# Refining a minibinder against a zeta toxin domain-containing protein

The target is a zeta toxin domain-containing protein from the Pseudomonas syringae group.

Target sequence: MSLDQQAFQDFFTSHPLIVREQLGAQAEHFTVVGQSLMIDAIQINSYHSSVVADFIRHQLLEQAASFTFETVMSDRSKVDFIKKARSLGYRTYLYFVSTEAPEININRVAIRVGEGGHDVKPETIRARYHRCLALLPEAIQASSRAYLFDNSGAEAELEVEITDALAVEYKFDDVTEWCSSAIDALDQLVTHS

Starting binder sequence: DDDDDDVVLGIRVGDVDEDVSPGPNSIALVPPDKVSPEEDDALARRAARAVERAVNRALRALR

Backbone model:
Amino acid sequence: MSLDQQAFQDFFTSHPLIVREQLGAQAEHFTVVGQSLMIDAIQINSYHSSVVADFIRHQLLEQAASFTFETVMSDRSKVDFIKKARSLGYRTYLYFVSTEAPEININRVAIRVGEGGHDVKPETIRARYHRCLALLPEAIQASSRAYLFDNSGAEAELEVEITDALAVEYKFDDVTEWCSSAIDALDQLVTHS
Amino acid sequence: DDDDDDVVLGIRVGDVDEDVSPGPNSIALVPPDKVSPEEDDALARRAARAVERAVNRALRALR
């Protein structure tokens, strides 16, 4: 993968996170040398890491590379990225995992924290849970293939497979409510498009 | 467990803003010349099985 200094500078300074946080002047500390990004004279924070990852994903896309990334998908920018890939002729595959209630997720985070893991406030978990599900129908519509997994119980269950936003294969007669709601919303998008 | 089907799909890129449990979703992106229509179904299902295994490993770790 080849990286371009001017492309990085333009991407960084125009990135919504950088604009919102007024960090545009920090671009001068990032230099592309060959296939490497060099950082000088500043401490790296989460905004820098997020923008760099986003740049790399866009560069991989522009260079027609195969890649995978993980995301909570609680922000529309991730759905927009899938749509961009599709417009460039990419096959897009979505593997989405959720539970019947954000309280399940909150309890699982609490266990992880008790074992020394990363802590997240319950309010944040609830907000992300609902935002992810709200974005899901559009994400499925933008995906060549989508697989919906429920992990409410002791083991993950593949509930639904969707092909080209039209062919829906339910793996059970009575799929989980969040899955059936997502498919109902997808049907509304497809019918009115 | 040395050669996961996900490795076939290329480079993994994380996002710090969304690096929060519970369970991130996976998005795979493959250019049209890297997969034939005949291979698409098998590739997608293989990756789905790999995702299922990864989720189950994470759930077992909570017990």

All structures and binding outcomes here are computed predictions rather than measurements.

## P24→V/V51→L/E52→D

The binder's loop residue P24 rests on target T71. In its helix, V51 meets target Y95 and F149, while E52 grazes F149 and A156. What happens with valine, leucine and aspartate in their places?

Result: Predicted binding is weaker, and the starting design remains the incumbent, the best so far. The candidate cannot be placed reliably on the target, so contacts offer no explanation.

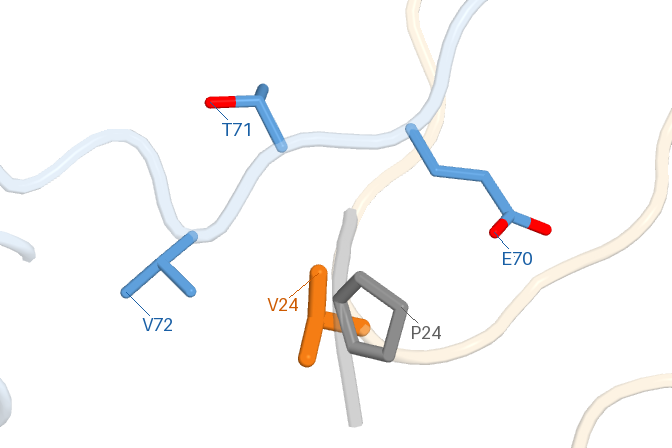
P24→V beside target E70, T71 and V72, with the old side chain gray, the new one orange and target residues blue. Only one of the repeated predictions is pictured each time, with dashes for its possible hydrogen bonds; the description keeps to bonds found in a majority of the models.

## D17→N/L29→K/P32→V

Binder strand residue L29 pairs with the backbone of target F67 and nestles among F67, F69, F81, A85, Y90 and T92. In the binder's loops, D17 has no steady partner and P32 touches target G89. How do these substitutions fare?

Result: They are predicted to be severely damaging, leaving no dependable bound arrangement. Putting charged lysine in a largely hydrophobic pocket is a plausible cause, though it is not tested alone.

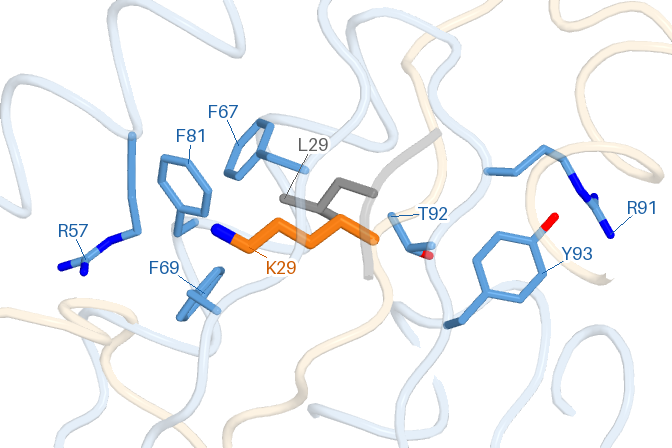
L29→K, laid onto the earlier design's pose, near target F67, F69 and F81.

## V20→E/N25→T/A44→P

Binder loop residue V20 lacks a lasting contact. On the strand, N25 hydrogen-bonds to the backbone of target T71, V72 and V97, and in the helix, A44 lies against target Y93, R145 and Y147. Does replacing them help?

Result: The modelled interaction gets weaker, and the binder shifts. T25 loses the bond to target V72, and P44 loses target R145. Proline may distort the helix, but the substitutions' effects cannot be separated.

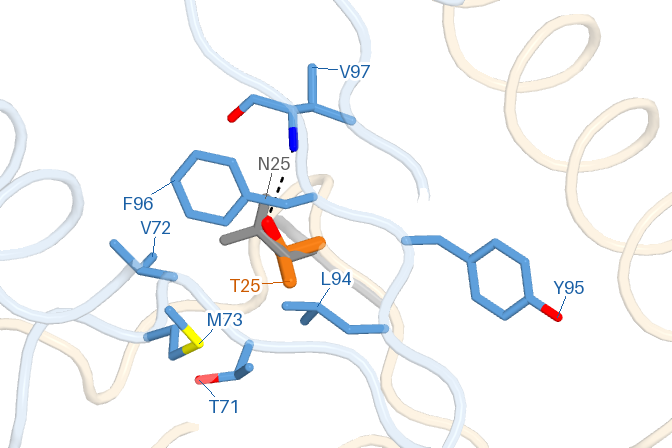
N25→T among target T71, V72, F96 and V97.

## G14→I/S26→T

The binder's G14 sits in a loop without a steady partner, while strand residue S26 meets target Y95 through backbone pairing and packing. What do branched side chains do here?

Result: Predicted binding is stronger, and this candidate becomes the incumbent. The contacts do not explain why, since I14 finds no partner, T26 repeats serine's interactions, and some contacts near the binder's C-terminus disappear. Threonine's preference for strands may contribute.

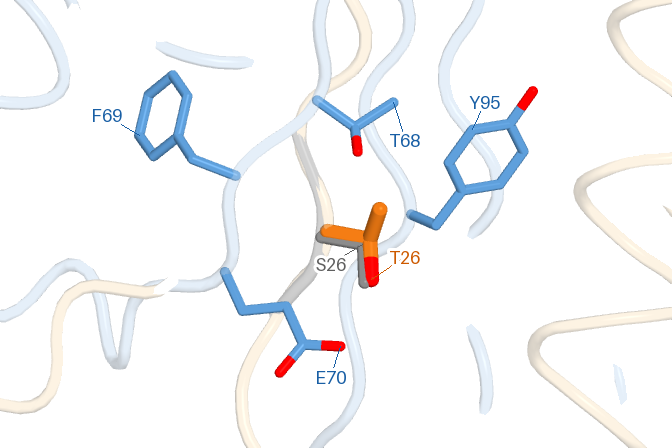
S26→T near target T68, E70 and Y95.

## L9→P/V16→P/E52→L

Binder loop residue L9 brushes target S66 and F67, and V16 brushes target S46. Helical E52 leans on target F149. How does a candidate with loop prolines and a helical leucine compare?

Result: The combination is predicted to be advantageous and is carried forward. L52 reaches target A156 as well as F149, and binder V8 gains target T68, while the prolines make little contact. Leucine probably suits this nonpolar patch better than glutamate, although loop stiffening could also matter.

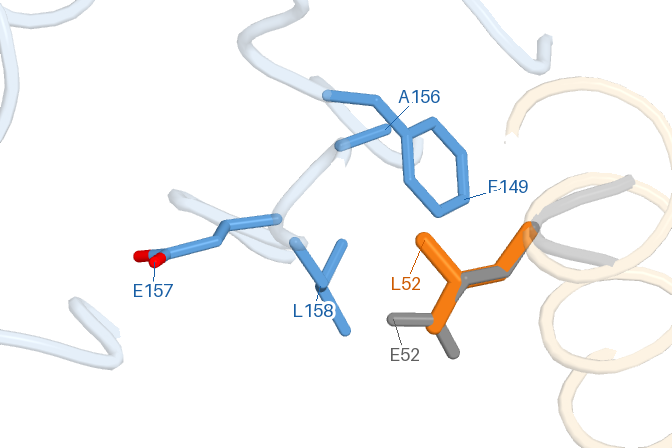
E52→L beside target F149 and A156.

## A44→V

In the binder's helix, A44 fits against target Y93, R145 and Y147, and its backbone hydrogen-bonds to target Y95. What follows from changing it alone to valine?

Result: The modelled interaction gets much weaker, and no trustworthy placement emerges. Here the loss belongs to a single substitution. Valine branches right beside the backbone, which probably suits neither the helix nor its close approach to the target.

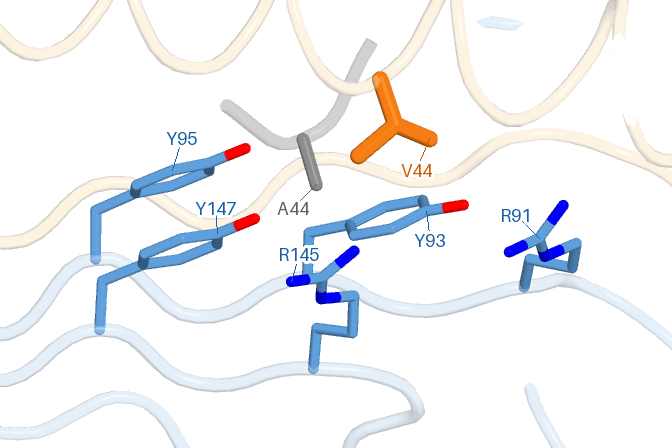
A44→V among target Y93, Y95, R145 and Y147.

## E18→D/V20→A/L29→P

Binder loop residue E18 hydrogen-bonds to target T71 and V72 and forms a salt bridge with K78, while binder V20 skims target V72. L29 pairs with target F67 and fills the neighboring pocket. What is the effect of exchanging all three?

Result: Predicted binding is far weaker, without a reliable bound structure. Proline lacks the amide hydrogen used in strand pairing, making P29 a likely contributor, though shortening E18 could also cost something.

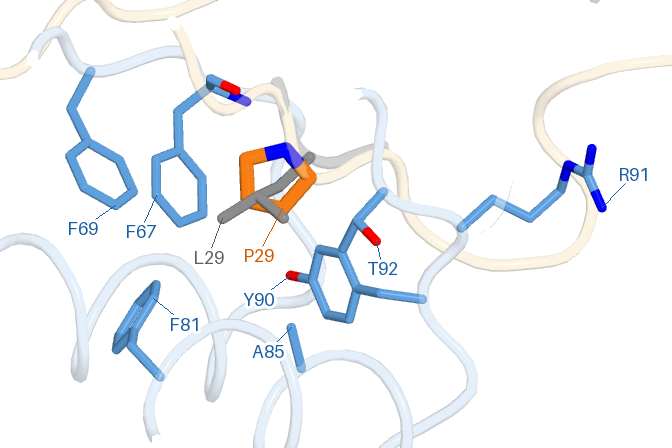
L29→P near target F67, F81, A85 and Y90.

## P24→Y

Just before the binder's strand, P24 now lies against target E70. Does a large aromatic side chain make a difference?

Result: Tyrosine is predicted to be tolerated, with about the same outcome, so the incumbent stays. Y24 keeps target E70, and binder V20 picks up target E70 and T71. This position apparently does not require proline's rigidity.

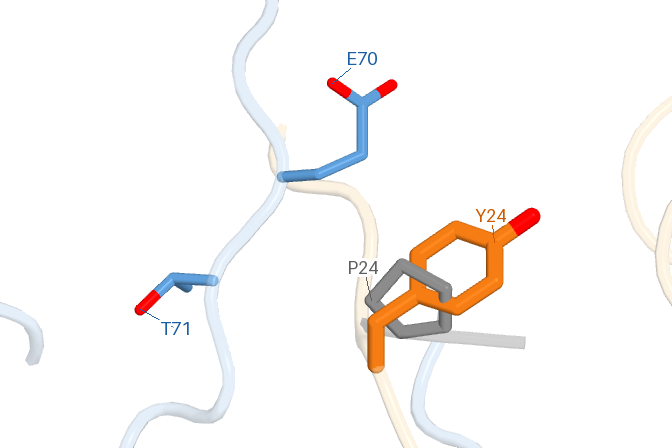
P24→Y beside target E70 and T71.

## A44→W/R45→K/V55→Q

Along the binder's helix, A44 faces target Y93, R145 and Y147, R45 forms a salt bridge with target E161, and V55 touches target N151 and A156. How is this remodelled helix received?

Result: The substitutions are predicted to be damaging. W44 contacts target T68, Y93 and Y95, while Q55 meets target V97 and hydrogen-bonds to N151. K45 loses the salt bridge, and binder D40 loses its own to target R145. Tryptophan may disturb the helix's seating, but it cannot be singled out.

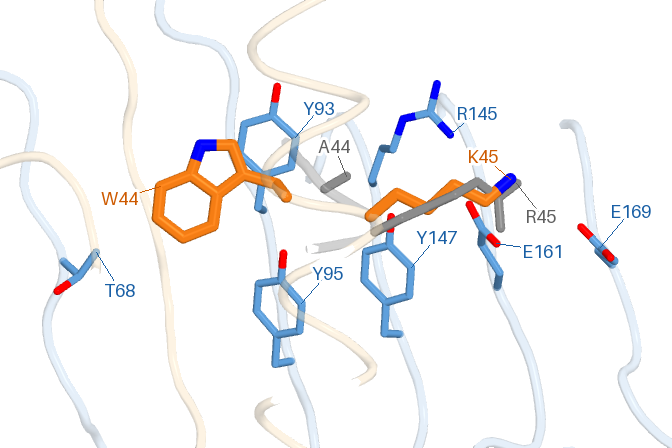
A44→W/R45→K near target Y93, Y95, R145 and E161.

## G23→R/I27→F

Binder loop residue G23 only grazes target V97. Strand residue I27 pairs with target F69 and tucks against F69, T71 and I82. What do larger side chains bring?

Result: They bring weaker predicted binding. F27 additionally reaches target M73 and L94, but binder L29 trades target F81 and A85 for F69 and I82. R23 also lands near the target's positive R108. Altered pocket packing, charge repulsion or both may be responsible.

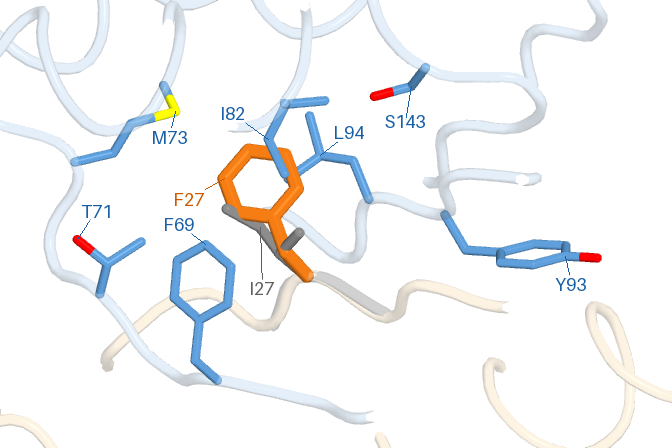
I27→F among target F69, M73, I82 and L94.

## R12→K/D19→E

In the binder's long loop, R12 lightly touches target T68, and D19 has glancing contact with target V72, R112, H118 and V120. Do charge-preserving substitutions matter?

Result: The modelled interaction is essentially unchanged, and neither is kept. K12 forms a salt bridge with target E70, while E19 has no steady partner. A new salt bridge evidently need not improve a candidate overall.

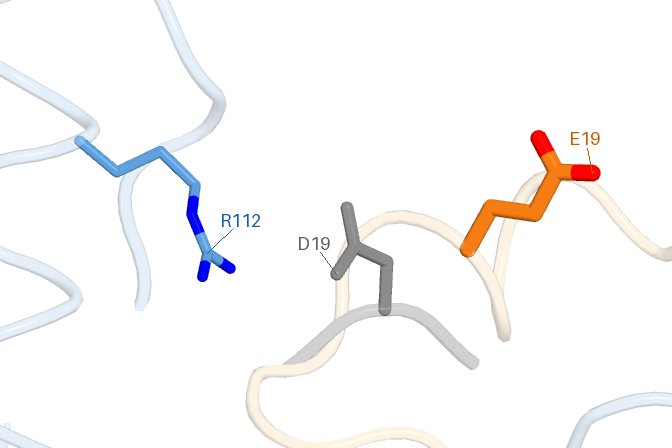
D19→E with target R112.

## A28→R/L29→Y/A48→V

On the binder's strand, A28 pairs with target Y93 and L29 occupies the pocket by target F67 and F81. Helical A48 meets target Y95 and Y147. What happens when all three grow?

Result: Predicted binding is much weaker. R28 adds target T68, Y29 retains leucine's partners, and V48 swaps target Y95 for F149, while several binder loop contacts vanish. Crowding or burial of tyrosine's hydroxyl may be involved, but the contacts reveal no single cause.

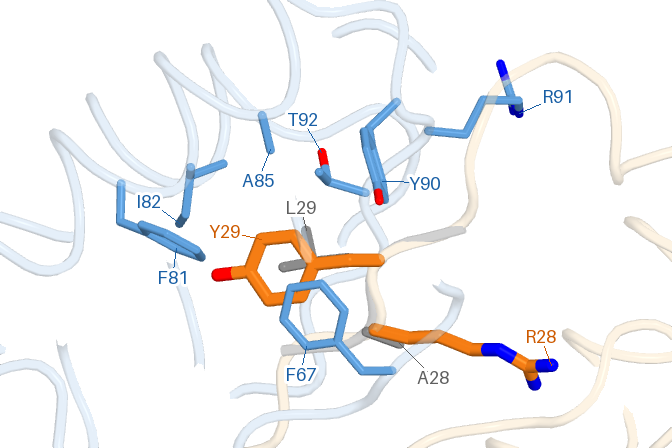
A28→R/L29→Y near target F67, F81, Y90 and T92.

## E18→D/T26→A/I27→S

Binder loop residue E18 engages target T71, V72 and K78. On the strand, T26 lies against target Y95, and I27 against target F69, T71 and I82. What happens when these side chains shrink?

Result: The trimming is predicted to be highly damaging. Backbone pairing survives, but A26 no longer packs against target Y95, S27 packs against only target I82, and D18 keeps only target V72. This suggests that strand pairing needs support from side chains.

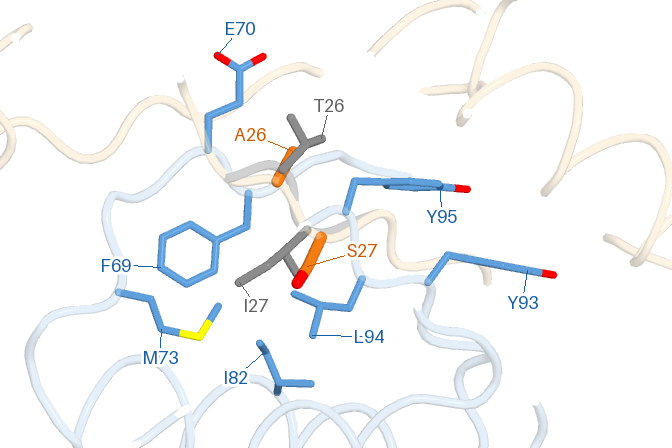
T26→A/I27→S near target F69, I82 and Y95.

## P24→M

The incumbent still has loop residue P24 against target E70. How does flexible methionine compare?

Result: Predicted binding stays about level, and proline is retained. M24 touches target T71 and V72 as well as E70, so extra contact here seems to count for little.

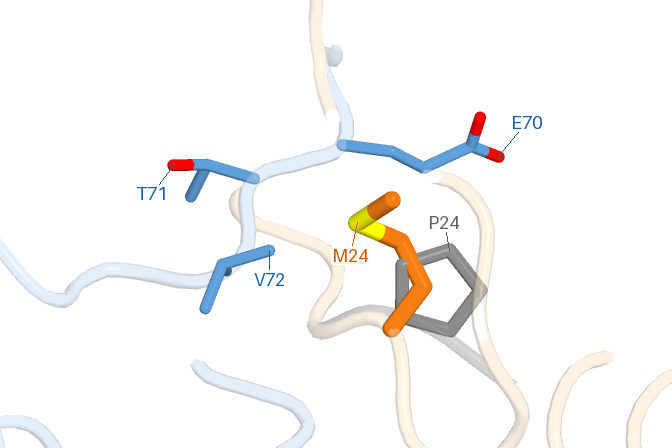
P24→M beside target E70, T71 and V72.

## N25→M/L59→R

The side chain of binder strand residue N25 hydrogen-bonds to the target backbone at T71, V72 and V97. Helical L59 rests on target N151 and E155. What if the polar residue turns nonpolar and the nonpolar one charged?

Result: The pair is predicted to be tolerated, without displacing the incumbent. M25 keeps its backbone pairing and exchanges side-chain hydrogen bonds for packing with target T71, M73 and L94. R59 hydrogen-bonds to target N151 and G153 but approaches like-charged R108. Gains and losses may cancel.

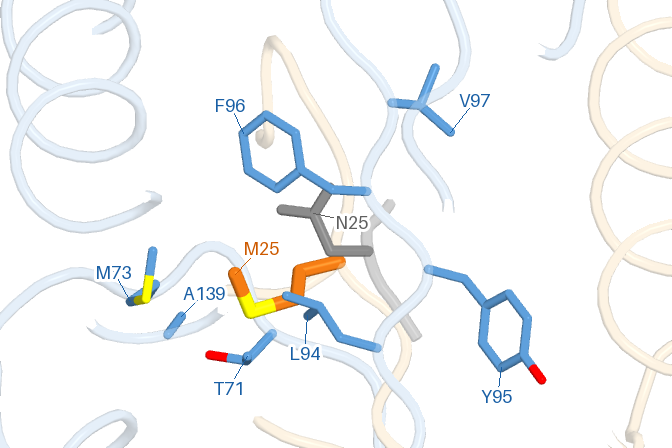
N25→M among target T71, M73, L94 and F96.

## V8→L

Early in the binder's long loop, V8 touches target T68. What does a slightly longer hydrophobic side chain do?

Result: The modelled interaction gets stronger, and the substitution is kept. L8 still touches target T68, which now also hydrogen-bonds to the backbone of binder P9. Binder V13 gains target F67 and binder D17 bonds to target S49, although E18 loses its salt bridge to target K78. Leucine may help the whole loop settle.

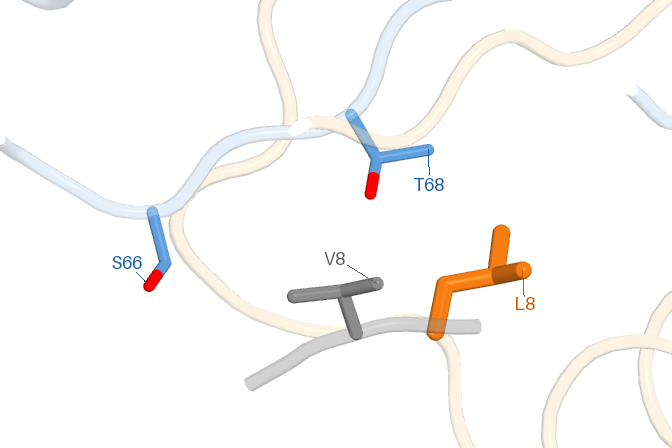
V8→L beside target S66 and T68.

## What this target wants from a binder

The overall best design carries V8→L/L9→P/G14→I/V16→P/S26→T/E52→L. Its predicted binding is far stronger than the starting design's, and its interface is modelled with confidence.

Final binder sequence: DDDDDDVLPGIRVIDPDEDVSPGPNTIALVPPDKVSPEEDDALARRAARAVLRAVNRALRALR

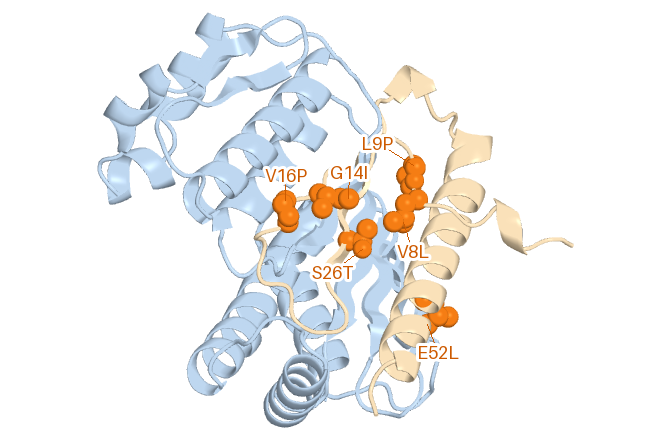
The final complex, with the target pale blue, the binder pale orange and side chains that differ from the start as orange spheres.

The predictions favor a binder strand at positions 25–30 that pairs with target strands on both sides, along F67–T71 and R91–Y95. They favor threonine at 26 and aliphatic side chains at I27 and L29. Every candidate replacing I27 or L29 fares worse, though always alongside other substitutions.

In the binder's helix, the predictions favor alanine at 44, and less certainly at 48, against the target's tyrosines. The best design also places nonpolar V51 and L52 by target F149 and keeps salt bridges from D40 to target R91 and R145, and from R45 to target E161.

In the binder's loop, leucine is favored over valine at 8, while position 24 accepts tyrosine or methionine without benefit. The predictions argue against enlarging A44, stripping the strand of its packing side chains, or putting charged, polar, aromatic or proline residues into the pockets held by I27 and L29.